Edits to an antibody Fv against a DUF2513 protein

The target is a DUF2513 domain-containing protein from Cyanobacteriota.

Target sequence: MQLNRNIVQQVLEIAAEQGEAGFEEKDIAHLFGDEYDLVFHLDYLHEKGFITGEFTPGAYAAFAILPEPIHFIRGKITAEGQQYLQGLQQSSEVAMES

Starting Fv: VH: EVQLVQSGAEVKKPGSSVKVSCKASGGNLRGSIFSWVRQAPGQGLEWMGVIIPILDTTNYAQKFQGRVTITADESTSTAYMELSSLRSEDTAVYYCARSRISDWGMHYWGQGTLVTVSS VL: NFMLTQPHSVSESPGKTVTISCTRSSGSSGRSYVQWYQQRPGSAPTTVIYEDSKRPSGVPDRFSGSIDSSSNSASLTISGLKTEDEADYYCQSIDFFKLIFVFGGGTKLTVL

A model of the two together, with the target as the first chain:
């Protein structure tokens, strides 16, 4: 699986829209082809400190005995995430006169 | 509160197209999700498709793929549904419904637009 | 894609309790997200339950929703039935990955 910059930006846009209310798997699921791709991206964003994240580690994820995937539950954008999003939006936007 | 006002009833001939508008007003409209749902006489609700304007995302029910186009104009807070190659079976009341990111329930519905397809 | 199956009709006397079922044809119930809509004749639908069991403001607490994950089903329960509750009721859910919305076939509630 590869990181998709457009999906990262779209996730952060949804996260910023939700702010302190946070967002859940359902709010971003449509951006991904499956749950594995979703978790890959959300784990990346969480590792970078761009979102807080609650994942089901599963009692068995630490023991490596269940086939169940780790599930993303909910998260919130961080200040670092907001700054990163602003950088992405500036690089992708066409300049417009007001 | 959010309100949805749809365009008026239409009478169409088979083979033509119809475009129904749905203007949203009031409340916080950011993050809106618009669905189009139709109801043939005496029948149930049938989902046609969805648009999420802030994400520029659309999807259509398989039954309507290739015949339906859903668009939105953020500046006017208006969603549109165009159904082409009309048949008599397309005679129905067409509803727009609004939900929002984080709360996907369709809490706001337009008044409905009757489209009658007859020769 | 999944389907939602409802009974075609249910009836009960005023003051009694009725339950309308909604069964998903396939898929995991661990991600259920069921809405219930009421539609009176000649009117647009209105939400009576969302997110399985939540009531919008203005909906009486005699309307309640529940999920049975083991049977992949949802239920709308209306207690203290009133004649004004006579309407069509639709369950609805979403495949969030495919971005597909699904309605049940609808249930006509008659209050005798």
């Amino acid at each position: 699986m590869q990181l998709n910059r457009n999906i990262v930006q779209q996730v952060l846009e949804i996260a910023a829209e939700q702010g302190e209310a946070g967002f859940e798997e359902k709010d971003i699921a449509h951006l991904f082809g499956d749950e594995y791709d979703l978790v890959f991206h959300l784990d990346y964003l969480h590792e970078k400190g761009f979102i807080t994240g609650e994942f089901t580690p599963g009692a068995y994820a630490a023991f490596a005995i269940l086939p169940e995937p780790i599930h993303f539950i909910r998260g919130k954008i961080t200040a670092e995430g907001q700054q990163y999003l602003q950088g992405l939006q500036q690089s992708s936007e066409v300049a417009m006169e007001s | 509160e959010v309100q949805l006002v749809q365009s008026g009833a239409e009478v169409k001939k088979p083979g033509s197209s119809v475009k129904v508008s749905c203007k949203a007003s009031g409340g916080n409209l950011r993050g809106s999700i618009f669905s189009w749902v139709r109801q043939a006489p005496g029948q149930g609700l049938e989902w046609m498709g969805v648009i999420i304007p802030i994400l520029d995302t659309t999807n259509y029910a398989q039954k309507f793929q290739g015949r339906v186009t859903i668009t939105a104009d953020e500046s006017t807070s208006t969603a549109y549904m165009e159904l082409s190659s009309l048949r008599s079976e397309d005679t129905a009341v067409y509803y727009c419904a609004r939900s929002r990111i984080s709360d996907w329930g369709m809490h706001y519905w337009g008044q409905g637009t009757l489209v009658t397809v007859s020769s | 894609n999944f389907m939602l199956t409802q009974p075609h009709s249910v009836s009960e006397s005023p003051g009694k309790t009725v339950t309308i079922s909604c069964t998903r044809s396939s898929g995991s119930s661990g991600r259920s997200y069921v809405q219930w809509y009421q539609q009176r004749p000649g009117s647009a639908p209105t939400t009576v339950i969302y997110e399985d069991s939540k009531r919008p403001s203005g909906v009486p607490d005699r309307f309640s929703g529940s999920i049975d994950s083991s049977s992949n089903s949802a239920s709308l329960t209306i207690s203290g039935l009133k004649t004004e509750d006579e309407a069509d009721y639709y369950c609805q859910s979403i495949d969030f990955f495919k971005l597909i919305f699904v309605f049940g076939g609808g249930t006509k509630l008659t209050v005798l």

The structures, and whether each edit moves binding up or down, are computed predictions that no measurement has checked.

The first variant, L:p.Arg31Glu + L:p.Leu99Lys, is far inferior by the score to the starting baseline. (H: and L: mark the binder's heavy and light chains, each numbered sequentially; unprefixed residues are the target's.) In the baseline, L:Arg31 forms salt bridges with Glu25 and Glu35 and a hydrogen bond with His71, while L:Leu99 rests against His30. The variant cannot be placed reliably on the target. A glutamate facing two acids may be repelled, but the effects of the two edits cannot be separated here.

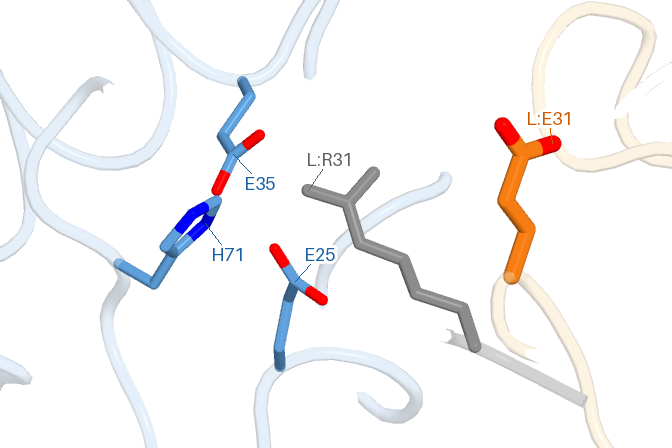
L:p.Arg31Glu overlaid on the baseline pose, with the old side chain gray, the new one orange, and target residues Glu25, Glu35 and His71 blue. These views use one predicted model apiece and draw its polar contacts as dashes; only those that persist from model to model count as bonds in the text.

L:p.Ser32Leu is predicted to be very helpful and becomes the baseline. Neither side chain keeps a steady contact with the target. Elsewhere, H:Ile54 gains packing against Glu17, H:Trp104 leaves His30, and L:Arg31 trades its salt bridges with Glu25 and Glu35 for one with Glu24. Leucine may reshape its loop, although the contacts do not explain so large a gain.

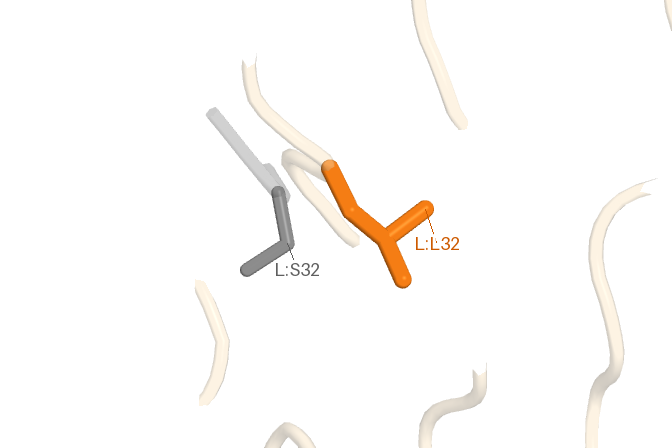
L:p.Ser32Leu, with no target residue near enough to draw.

H:p.Gly31Met is predicted to be very harmful. The glycine, in CDR-H1, only grazes Glu17, and with methionine no dependable binding arrangement emerges. The position may lack room for a long side chain, or the loop may need backbone angles that glycine adopts most easily.

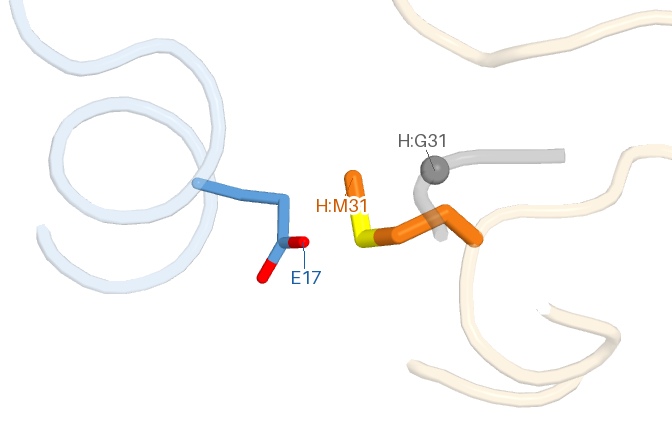
H:p.Gly31Met beside target Glu17.

By the score, H:p.Gly31Lys + H:p.Trp104Ile is far inferior. The baseline's H:Trp104 lies against Lys26 and Asp27 and hydrogen-bonds to Asp27; the variant's placement is uncertain. Isoleucine has neither the broad ring nor its hydrogen-bond donor. However, replacing H:Gly31 is already costly with methionine, so the loss cannot be assigned to the tryptophan edit.

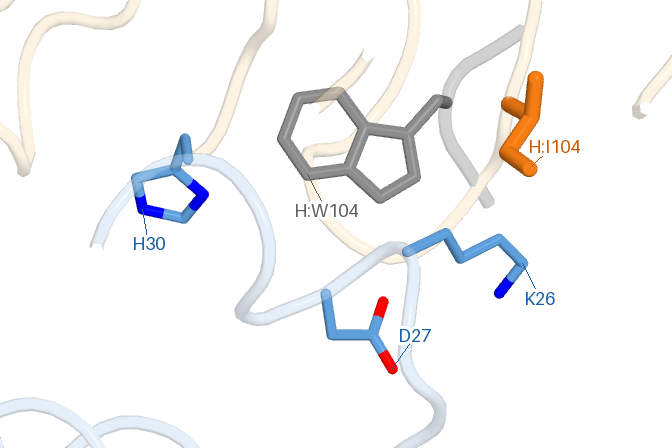
H:p.Trp104Ile with target Lys26, Asp27 and His30.

H:p.Ser102Asn is predicted to be harmful. Serine, in CDR-H3, hydrogen-bonds to Gln18 and makes backbone hydrogen bonds with Lys26 and Asp27. Asparagine keeps the Asp27 bond and reaches the backbone of Gly22, but gives up the others. H:Ile52 also loses His30, and L:Arg31 loses Glu24, suggesting that the longer side chain shifts the fit beyond its own loop.

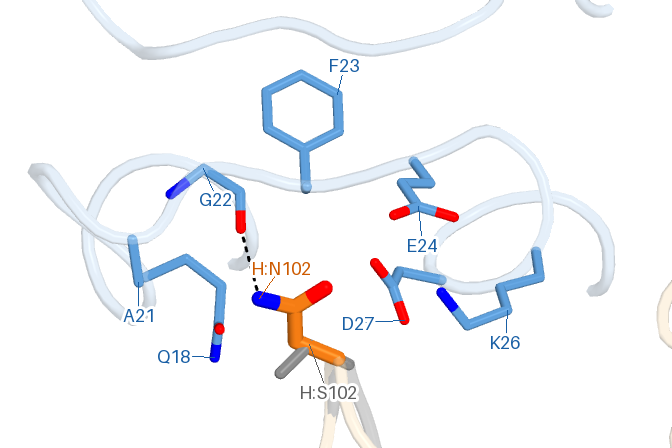
H:p.Ser102Asn among target Gln18, Gly22, Lys26 and Asp27.

L:p.Arg31Glu, now on its own, is far inferior by the score. The baseline arginine pairs with Glu24, whereas the glutamate variant has no trustworthy pose. This charge reversal is thus enough for a large loss, plausibly because it points a negative charge at an acidic patch.

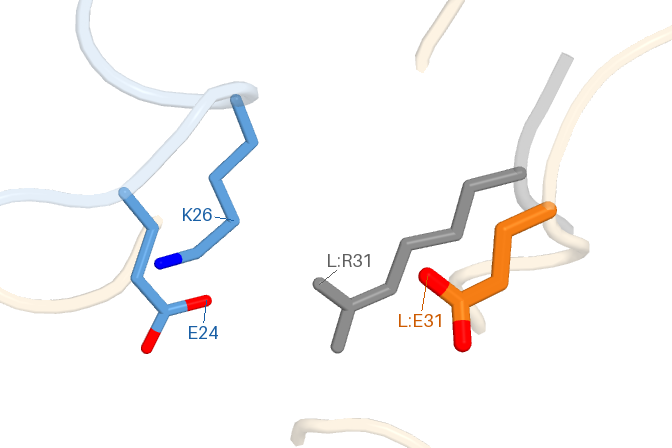
L:p.Arg31Glu overlaid on the baseline pose near target Glu24 and Lys26.

Together, H:p.Ile101Leu + L:p.Phe96Gly are predicted to be very harmful. Before the edits, H:Ile101 nestles against Ile14, Gln18 and Asp27, while L:Phe96 covers Lys26 and shares a backbone-to-backbone hydrogen bond with His30. The new contacts cannot be read reliably. Leucine moves a branch point, and glycine removes a ring and may loosen CDR-L3; either could spoil the fit.

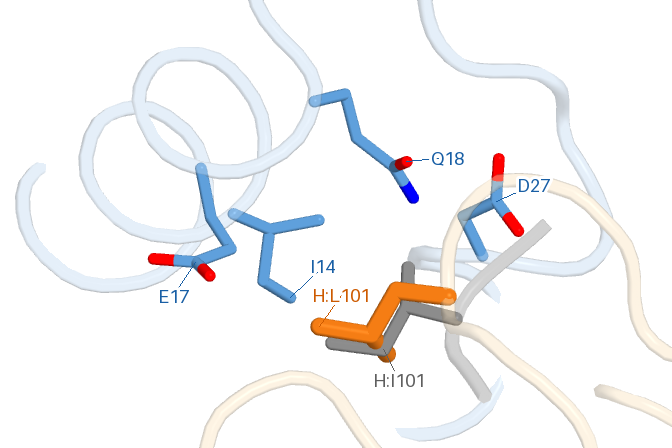
H:p.Ile101Leu with target Ile14, Glu17, Gln18 and Asp27.

L:p.Asp52Asn is superior by the score and is carried forward. This CDR-L2 position has no lasting target contact before or after. H:Ile54 gains packing against Ile14, and L:Arg31 loses its salt bridge to Glu24, so that bridge appears dispensable. Removing a negative charge may suit an acidic target even at a distance, though no direct contact shows this.

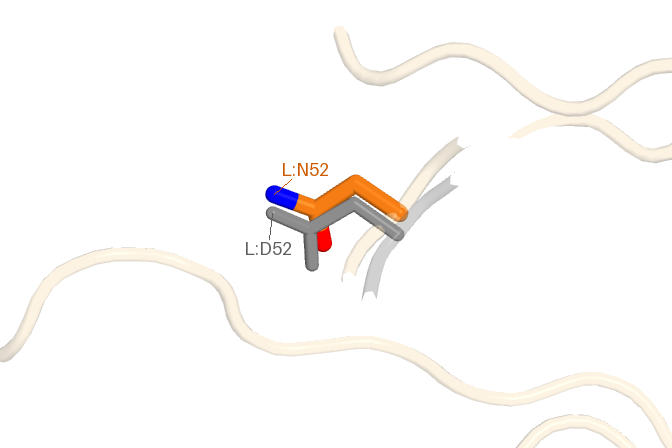
L:p.Asp52Asn, with no target residue within drawing range.

H:p.Arg30Tyr is predicted to be very harmful. Arginine lies along Glu17, forms a salt bridge with it and hydrogen-bonds to its backbone. With tyrosine, the Fv finds no convincing position. A rigid, neutral ring probably cannot stand in for a flexible, positive side chain beside this acid.

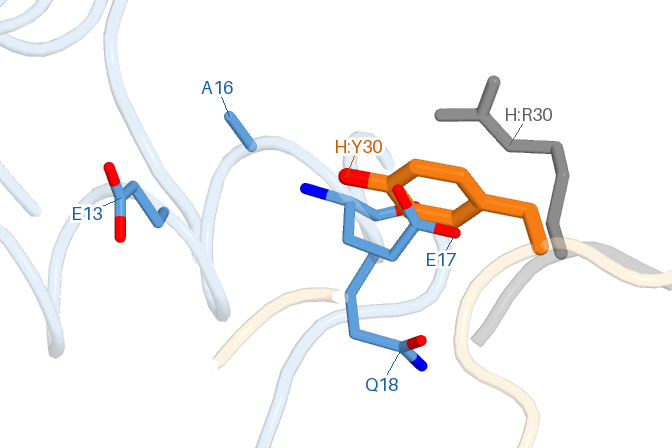
H:p.Arg30Tyr overlaid on the baseline pose near target Glu13, Ala16, Glu17 and Gln18.

The variant H:p.Ser102Leu + H:p.Trp104His is far inferior by the score. In the baseline, these two positions engage Gln18, Lys26 and Asp27; the variant's geometry is unresolved. Leucine replaces a small hydroxyl-bearing side chain with nonpolar bulk, and histidine offers less packing surface than tryptophan. Either or both may be responsible.

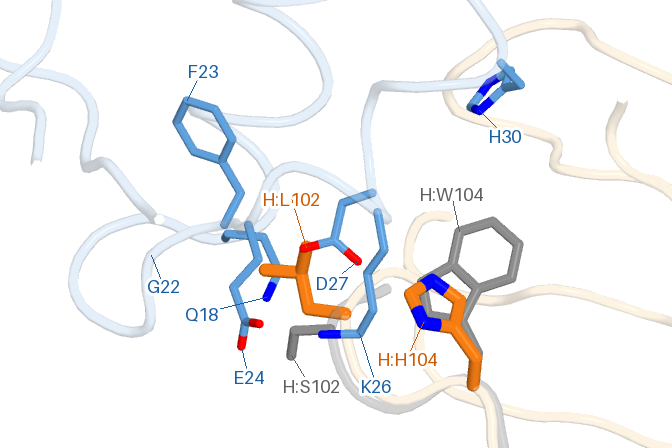
H:p.Ser102Leu + H:p.Trp104His overlaid on the baseline pose, with target residues including Gln18, Lys26, Asp27 and His30.

L:p.Phe97Lys is predicted to be very harmful. The phenylalanine sits in a patch formed by Ala29, Phe32, Asp34, Glu35 and Leu38, and the lysine variant yields no reliable complex. The two acids might seem to invite a positive charge, but the result suggests that covering the patch's nonpolar surface matters more.

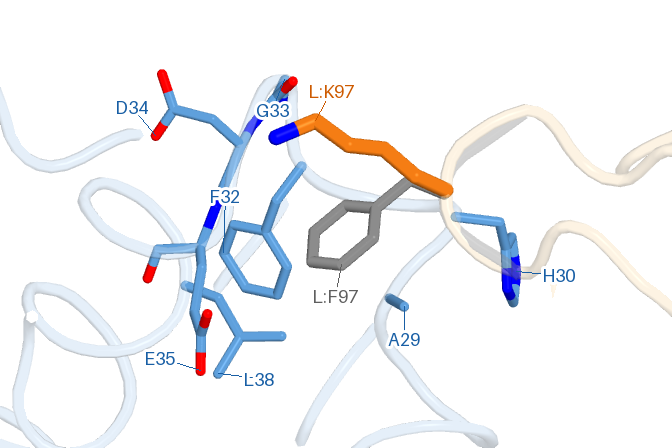
L:p.Phe97Lys overlaid on the baseline pose among target Ala29, Phe32, Asp34, Glu35 and Leu38.

H:p.Leu55Thr + H:p.Ser99Gly is predicted to be helpful, and both edits enter the baseline. Threonine keeps leucine's packing against Gln10 and Ile14 and adds a backbone hydrogen bond to Gln10. Neither H:Ser99 nor H:Gly99 steadily touches the target. H:Thr57 now meets His30, while H:Gly31 loses a backbone bond to Glu17, H:Ile101 leaves Ile14, and H:Ser102 loses its bond to Gln18. CDR-H2 may be seated better, but neither edit can take the credit alone.

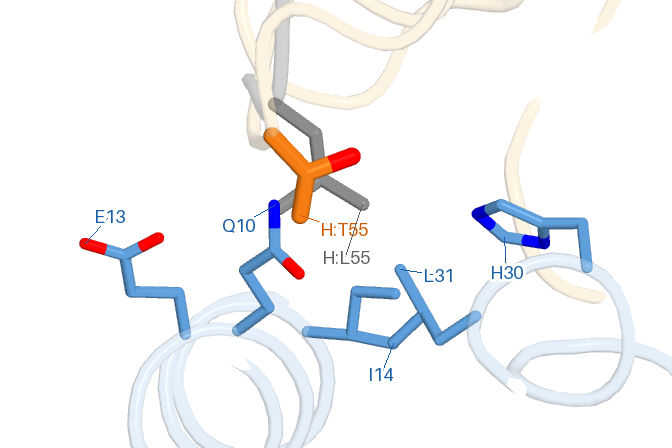
H:p.Leu55Thr with target Gln10, Glu13, Ile14, His30 and Leu31.

Against this baseline, H:p.Ile101Lys is inferior by the score. Isoleucine contacts Gln18 and Asp27. Lysine keeps Gln18 and hydrogen-bonds to the backbone of Glu17, but loses Asp27 and forms no salt bridge. H:Thr55 also loses its bond to Gln10. Compact packing seems more valuable here than added charge.

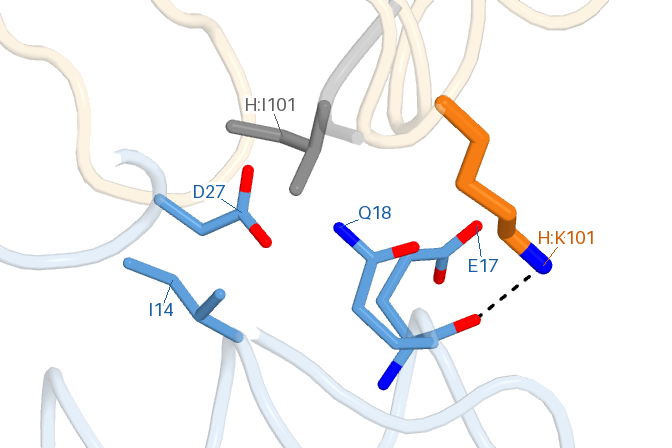
H:p.Ile101Lys beside target Ile14, Glu17, Gln18 and Asp27.

H:p.Arg30Lys + L:p.Phe97Ile is predicted to be very harmful. By now H:Arg30 only brushes Glu13 and Glu17, and lysine brushes Glu17 alone. L:Ile97 replaces the ring's broad packing with glancing contacts to Ala29, His30 and Phe32. H:Ile54 loses Ile14 and H:Thr57 loses His30, although H:Ile101 regains Ile14. The missing ring is a plausible cause, but this pair does not isolate it.

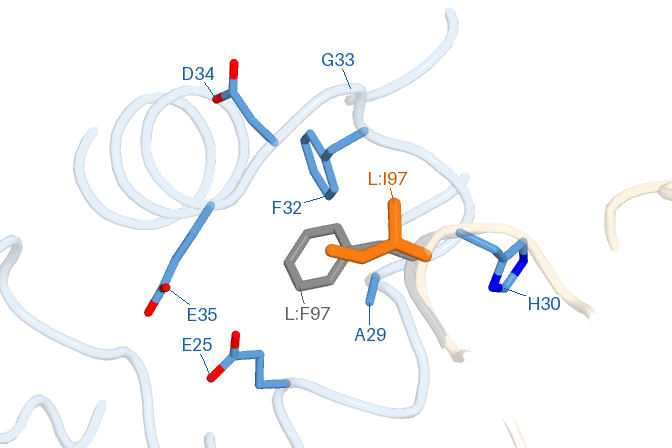
L:p.Phe97Ile with target residues including Ala29, His30, Phe32, Asp34 and Glu35.

H:p.Ile52Leu is predicted to be harmless, about level with the baseline, and is not carried forward. Both isomers lean on His30, and H:Ile101 picks up Ile14. This contact apparently tolerates either branching pattern.

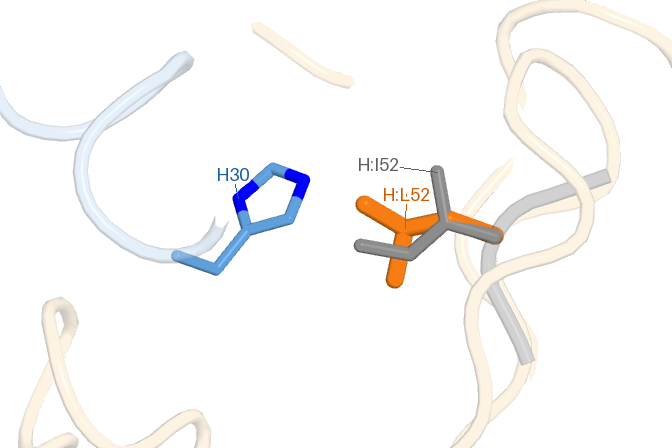
H:p.Ile52Leu beside target His30.

The best design overall carries H:p.Leu55Thr + H:p.Ser99Gly + L:p.Ser32Leu + L:p.Asp52Asn. It is far superior to the start by the score, and its interface is predicted with confidence.

Its sequence: VH: EVQLVQSGAEVKKPGSSVKVSCKASGGNLRGSIFSWVRQAPGQGLEWMGVIIPITDTTNYAQKFQGRVTITADESTSTAYMELSSLRSEDTAVYYCARGRISDWGMHYWGQGTLVTVSS VL: NFMLTQPHSVSESPGKTVTISCTRSSGSSGRLYVQWYQQRPGSAPTTVIYENSKRPSGVPDRFSGSIDSSSNSASLTISGLKTEDEADYYCQSIDFFKLIFVFGGGTKLTVL

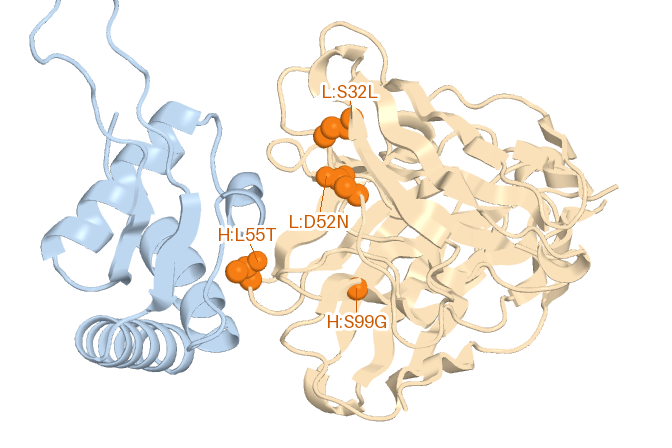
The whole final complex, with the target pale blue, the binder pale orange, and side chains that differ from the start as orange spheres.

The predictions favor aromatic packing supported by compact side chains and backbone hydrogen bonds. L:Phe97 covers the patch around Ala29, Phe32 and Leu38. L:Tyr33, L:Phe96 and H:Trp104 surround Lys26, with the tryptophan also bonding to Asp27, though none of these three is tested alone. In CDR-H3, branched H:Ile101 and small H:Ser102 are preferred. H:Ile54 and H:Thr55 lie along the helix from Gln10 to Glu17, while His30 is met by H:Thr57, L:Leu99 and either H:Ile52 or H:Leu52.

Away from direct contact, the predictions favor nonpolar L:Leu32 and neutral L:Asn52, along with H:Gly99 when paired with H:Thr55. They argue against an acid in place of L:Arg31, tyrosine in place of H:Arg30, and larger side chains at H:Gly31 or H:Ser102. Despite the target's many acids, they also disfavor trading the packing of H:Ile101 or L:Phe97 for lysine.